The target is a cyclic nucleotide-binding domain-containing protein from Hyphomicrobiales, possibly just one domain of it. Its site is a largely hydrophobic stretch of helices bordered by loops.

Target sequence: MPIDQIVAPLLRIPIFSGLRPAQIAEIAHRTERMKFRPGDFITTAGQAGDGAYLIVSGAVDAIGGSSSPPAHEPVQPGSLIGEMAMLIEHDYAVTTIARERVHCLKIMRAALHAHMLADPTLAEHFAQHIAQRLAEVTENLRSIDGALVATSPSEPGHEQPRTSISRGGLPFETLVSR

Starting binder, a 74-residue minibinder: RRRRRELKRRFFEYLRILIFFFRAFAKKNDDGDDRDGLLRKIRRFFRENFRAFRRENGDDDEARELFEEFKRAR

This is the structural model for those sequences.
Amino acid sequence: MPIDQIVAPLLRIPIFSGLRPAQIAEIAHRTERMKFRPGDFITTAGQAGDGAYLIVSGAVDAIGGSSSPPAHEPVQPGSLIGEMAMLIEHDYAVTTIARERVHCLKIMRAALHAHMLADPTLAEHFAQHIAQRLAEVTENLRSIDGALVATSPSEPGHEQPRTSISRGGLPFETLVSR
Amino acid sequence: RRRRRELKRRFFEYLRILIFFFRAFAKKNDDGDDRDGLLRKIRRFFRENFRAFRRENGDDDEARELFEEFKRAR
């Protein structure tokens, strides 16, 4: 598969958004090409993951292995399955099964870590995206707690004067990147 | 309640990734061109908000250990 046919799908993945062309090309060079037949398991919920799968072609079924995901929703080409497992040791959250012949690009965690050691700006890129997600989750948790109880029952007076988290819901990225 | 538990699970996942990235990649920043301290900025954010993170995670031993280690890093 020509490198440019690998690079374009990678660029559309949100966590890779903003990487330089050389960084994306190196990620693409480190991928493993995989094929699956109808009925083959791609990931199994609860099993330790070693990377993420970018679906290039073919329909994939996702079956919930955790508490909330809907069963039997198809995963479309362009989707990245197991994003957390390419970043850190992490169990796959869902079971995915090829509905038809499926072609994937596998991003191995070990290869991505070696790349980040060689290019620290890549590690900073991923850390920044994850920090933004952490800030969003923190704000969502704060919003739920505020809606349930106006005063915090856990720490009366001690935790409300916090400036960085309770400052009108400022995102973590604002505090870290700016 | 179920939504809060889901969000807390995501919080822990993201926190583990950030802590791992600090441990695995911070020494390269110290040896070379520090990209002006994205990792340093994240470290400062955790120090300033340590009590809030601990309270939201209760008495979770893993979170407490990570926060203490992170607080000691300079």

The binder's first helix lies along the target's Met84, Ile88, Ile130, Leu134 and Val137, while its second reaches Glu124 and the loop around Phe172. All structures and outcomes here come from comparing computer predictions, and none is measured.

## Design 1: K8R

Does K8R make this binder stickier to the target?

Result: No, it is predicted to be about equally sticky. Lys8, in the first helix, only grazes the target's Leu141. Arginine rests against that leucine and the pose shifts, but the closer contact brings no clear benefit. We keep the starting design.

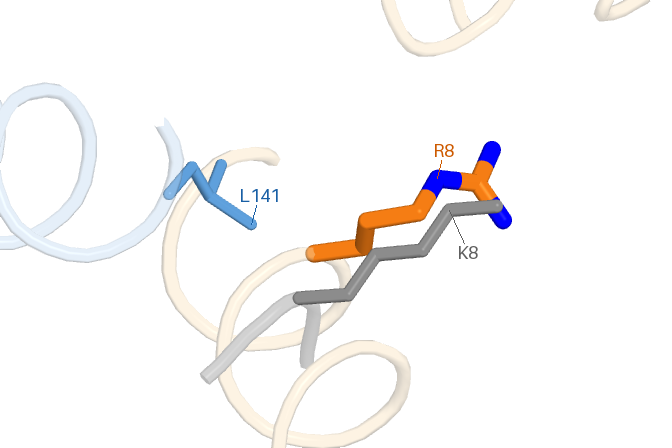
K8R beside Leu141, with the old side chain gray, the new one orange and the target's residues blue. Throughout, dashed lines are the polar contacts of just the one model drawn; the text counts only contacts that most of the models share.

## Design 2: L7M

What would you expect from L7M?

Result: Expect weaker binding. Leu7, in the first helix, touches the target's Val137, Asn140 and Leu141. Methionine loses Asn140, and the binder shifts, trading contacts elsewhere. Branched leucine may fit this surface better than a flexible chain, and it stays.

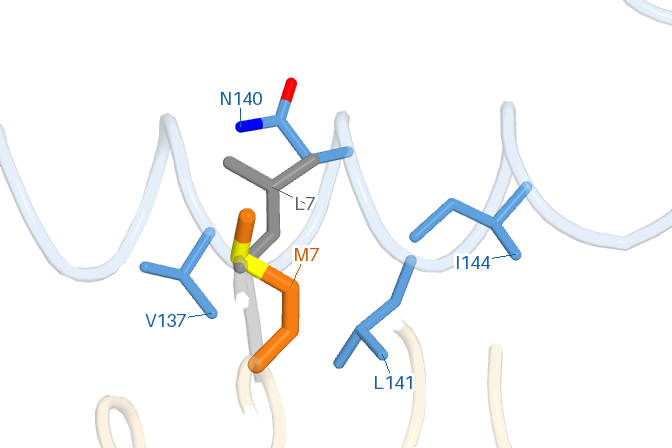
L7M with the target's Val137, Asn140, Leu141 and Ile144.

## Design 3: I42A and R55V

Is predicted binding stronger or weaker with I42A and R55V together?

Result: Neither; about equal. In the second helix, shrinking Ile42 gives up the target's Phe172, while Val55 reaches its Pro171, where arginine had no lasting contact. The pose shifts too. Loss and gain may cancel, and neither mutation is kept.

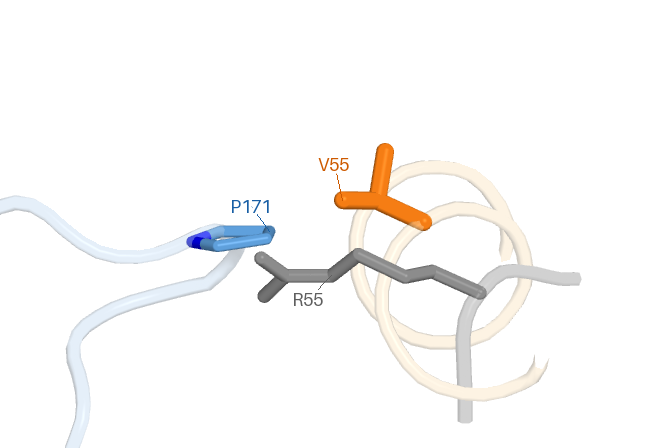
R55V near the target's Pro171, with the old binder laid onto the new pose.

## Design 4: E13R and F46Y

Do E13R and F46Y make the binder stickier?

Result: No, it is modelled as about equally sticky. Glu13, in the first helix, hydrogen-bonds to the target's His90. In a shifted pose, arginine loses that bond but lies against His90 and Met84. Position 46, in the second helix, makes no lasting contact either way. The starting design stands.

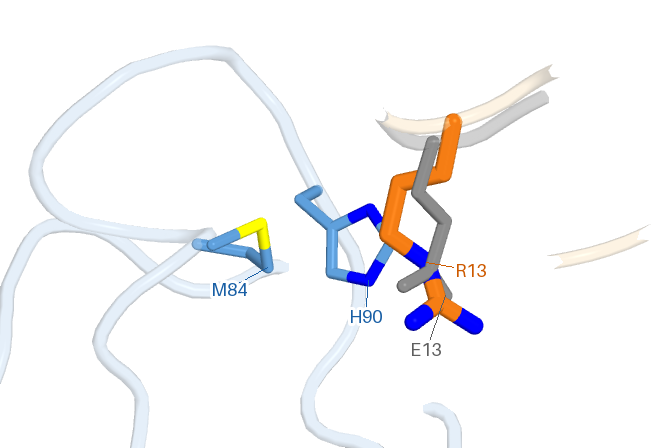
E13R with the target's Met84 and His90.

## Design 5: A24W

What would you expect if we apply A24W?

Result: Expect stronger binding. Ala24, late in the first helix, only brushes the target's Leu117. Tryptophan spreads across His113, Met116, Leu117 and Ala123, so its broad ring probably covers a greasy patch that alanine cannot fill. The binder resettles, with Arg1 meeting the target's Leu148 and Glu13 losing its hydrogen bond. This becomes the best design so far.

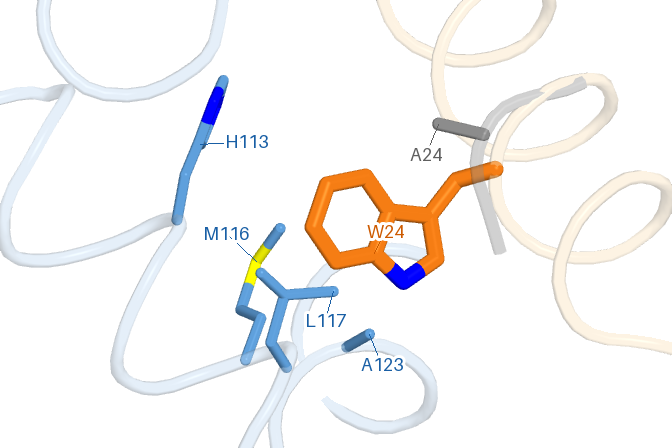
A24W with the target's His113, Met116, Leu117 and Ala123.

## Design 6: E13T

Stronger or weaker: which word fits the prediction for E13T?

Result: Neither; about equal. The binder's Glu13 now rests on the target's Met84, and threonine touches His90 as well. The position seems tolerant of different sizes and charges. Glutamate stays.

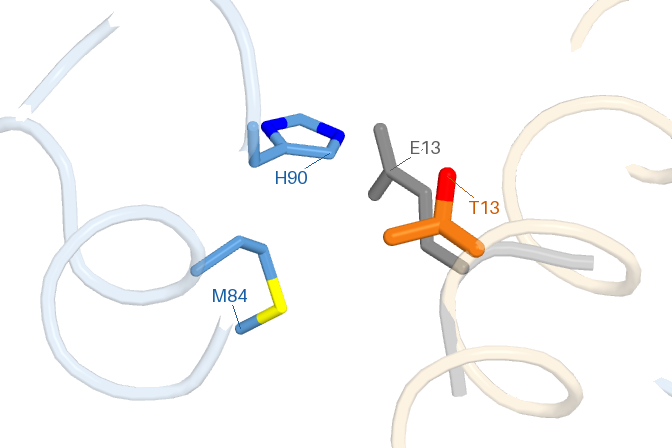
E13T with the target's Met84 and His90.

## Design 7: R44Y

Does R44Y make the binder stickier?

Result: No, computed binding is about the same. Neither arginine nor tyrosine holds on to the target from this second-helix position, so the ring apparently finds nothing useful to cover. Arg44 stays.

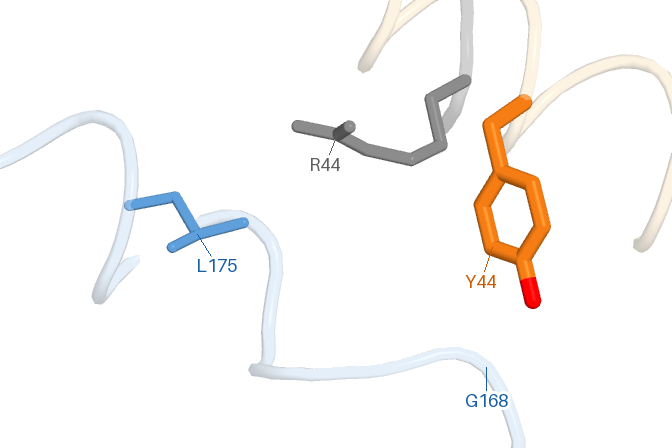
R44Y near the target's Gly168 and Leu175.

## Design 8: R16F

What should we expect from R16F?

Result: Expect weaker binding. Arg16, in the first helix, skims the target's Ile88, and phenylalanine finds no stable partner. Nearby, the binder's Leu15 loses Leu134 while its Leu18 gains Ile130 and Ala131. The ring may be left exposed to water, where arginine is more comfortable. We keep arginine.

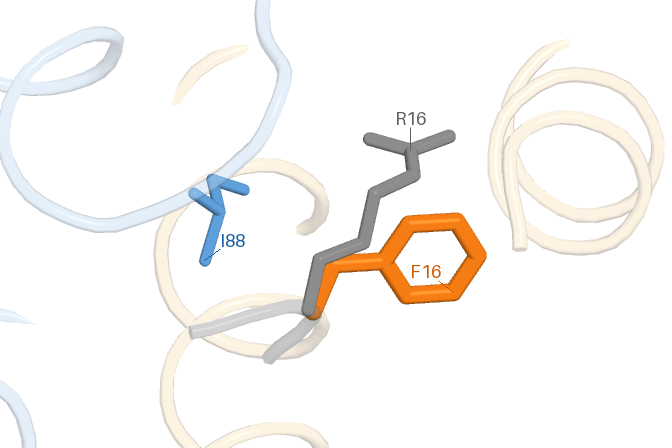
R16F near the target's Ile88.

## Design 9: R55L

Is the R55L variant predicted to bind more strongly or more weakly?

Result: More weakly. Neither side chain has a lasting target contact at this second-helix position. Elsewhere, the binder's Arg1, Leu15 and Phe45 lose the target's Leu148, Leu134 and Ala131, respectively. The effect seems indirect, with no local contact to explain it, and Arg55 stays.

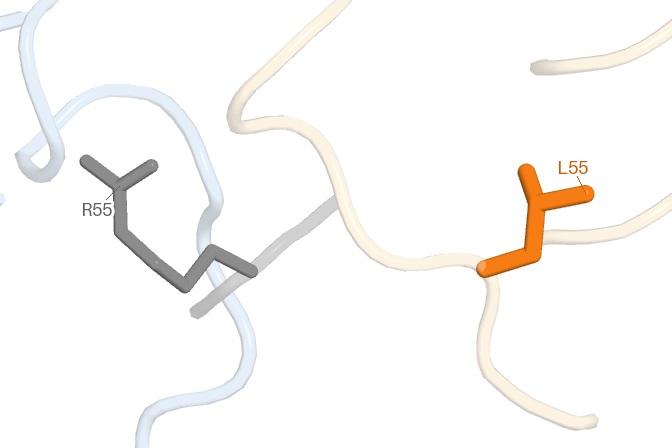
R55L with the old binder laid onto the new pose and no target residue close enough to draw.

## Design 10: R44W and E56W

Do R44W and E56W together make the binder stickier?

Result: No, it is predicted to be less sticky. Trp44, like arginine, has no lasting partner. Glu56, in the second helix, touches the target's Arg142 and sits near the like charge of Asp145. Trp56 removes that repulsion, hydrogen-bonds to Asp145 and contacts Thr138, Leu141 and Arg142. Yet the binder's Leu15 and Phe45 lose contacts, so local gains may cost fit elsewhere. We cannot blame either mutation alone, and both are dropped.

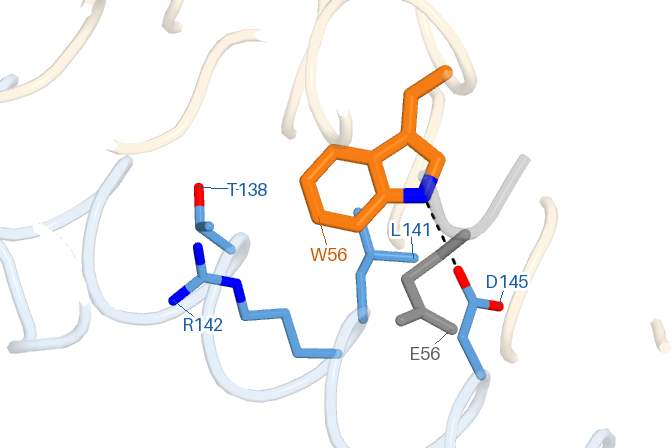
E56W with the target's Thr138, Leu141, Arg142 and Asp145, the old binder laid onto the new pose.

## Design 11: E56H

What would you expect from E56H?

Result: Expect roughly unchanged binding. Histidine touches the target's Arg142 and Asp145 as glutamate does, without the negative charge. That repulsion may cost little, or be offset by glutamate's attraction to Arg142. Glu56 stays.

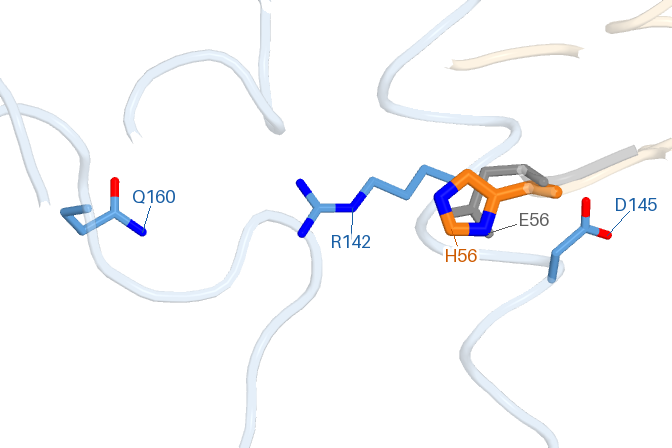
E56H with the target's Arg142, Asp145 and Gln160.

## Design 12: R1S

Stronger or weaker: what is the prediction for R1S?

Result: Stronger. Arg1, at the binder's nonhelical tip, leans on the target's Leu148, whereas serine makes no lasting contact. The contacts do not explain the gain, though trimming a crowded run of positive charges might help. With A24W retained, this is now the best design so far.

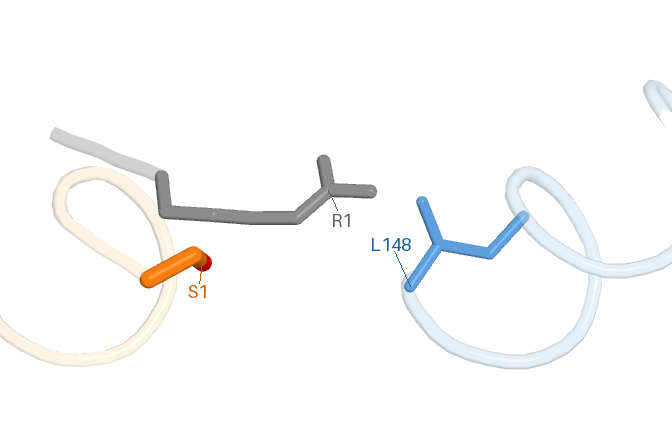
R1S near the target's Leu148.

## Design 13: E13T and F45H

Do E13T and F45H make the binder stickier?

Result: Yes, it is predicted to be stickier. Thr13 again adds the target's His90 to its Met84 contact. Phe45, in the second helix, lies against the target's Ala131, Leu134 and Ala135. Histidine keeps Ala131, hydrogen-bonds to its backbone and trades the others for Phe172.

Since E13T alone changed little earlier, we can suspect that His45 contributes most, as a ring that offers both packing and a polar bond. F45H is never tried alone, however. Both mutations join the best design so far.

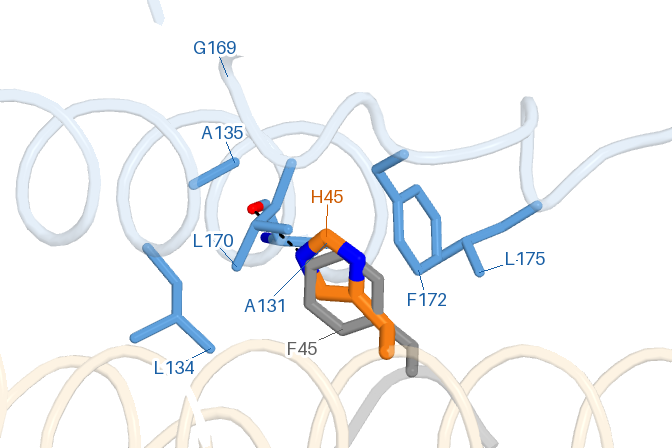
F45H with the target's Ala131, Leu134, Ala135, Phe172 and neighboring loop residues.

## Design 14: Y14L

What would you expect if we apply Y14L?

Result: Expect weaker binding. Tyr14, midway along the first helix, spans the target's Met84, Ile130, Arg133, Leu134 and Val137. Leucine keeps all but Met84. Being hydrophobic is apparently not enough here, and the ring's reach probably matters. Tyrosine stays.

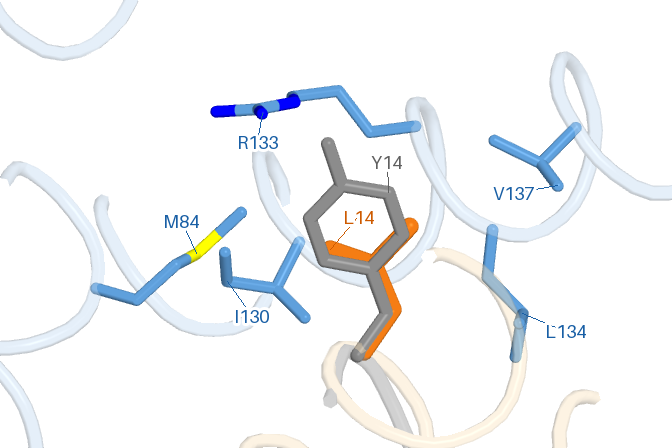
Y14L with the target's Met84, Ile130, Arg133, Leu134 and Val137.

## Design 15: F11Y

Is predicted binding stronger or weaker with F11Y?

Result: Much weaker. Phe11, in the first helix, sits against the target's Leu134 and Val137, and so does tyrosine. The added hydroxyl may be buried among greasy side chains without a hydrogen-bond partner. The binder's His45 also loses its packing against Ala131, hinting at a disturbed fit. Phenylalanine stays.

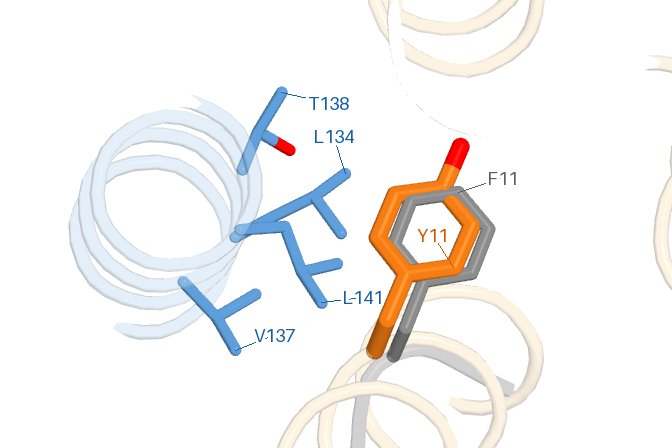
F11Y with the target's Leu134, Val137, Thr138 and Leu141.

## What does this target want?

The best design overall is design 13, carrying R1S, E13T, A24W and F45H. It is predicted to bind far better than the start, and its modelled interface is confident.

Final sequence: SRRRRELKRRFFTYLRILIFFFRWFAKKNDDGDDRDGLLRKIRRHFRENFRAFRRENGDDDEARELFEEFKRAR

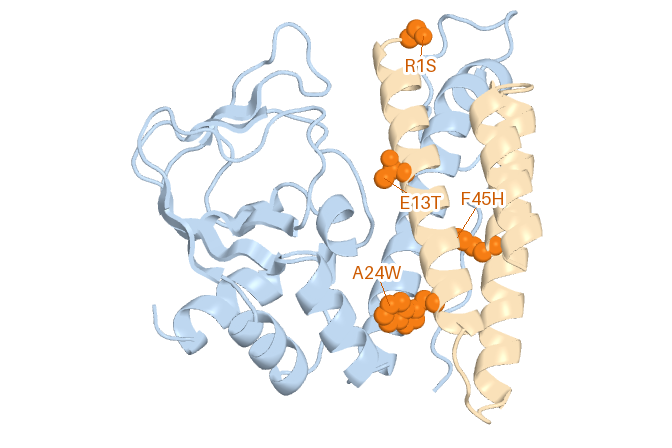
The whole final complex, with the target pale blue, the binder pale orange and side chains that differ from the start as orange spheres.

The predictions favor a closely fitted hydrophobic face on the binder's first helix: leucine at 7 against the target's Val137 and Leu141, phenylalanine at 11 against Leu134, tyrosine at 14 reaching Met84, and tryptophan at 24 over Met116 and Leu117. The binder's Ile17, Phe20, Phe21 and Phe25 complete that face, though they are never varied.

Around it, the predictions favor serine over arginine at binder position 1 and, together with Thr13, a histidine at 45 that bonds to the target's Ala131 backbone. The binder's Arg4 and Arg44 form salt bridges with Asp145 and Glu173 in the final model, although Arg44 earlier gave way to tyrosine with little effect. Binder positions 8 and 13 appear forgiving.

Above all, the predictions argue against a hydroxyl on the binder's ring at 11. They also disfavor methionine at 7, leucine at 14, paired tryptophans at 44 and 56, and greasy side chains that find no target surface, such as Phe16 or Leu55.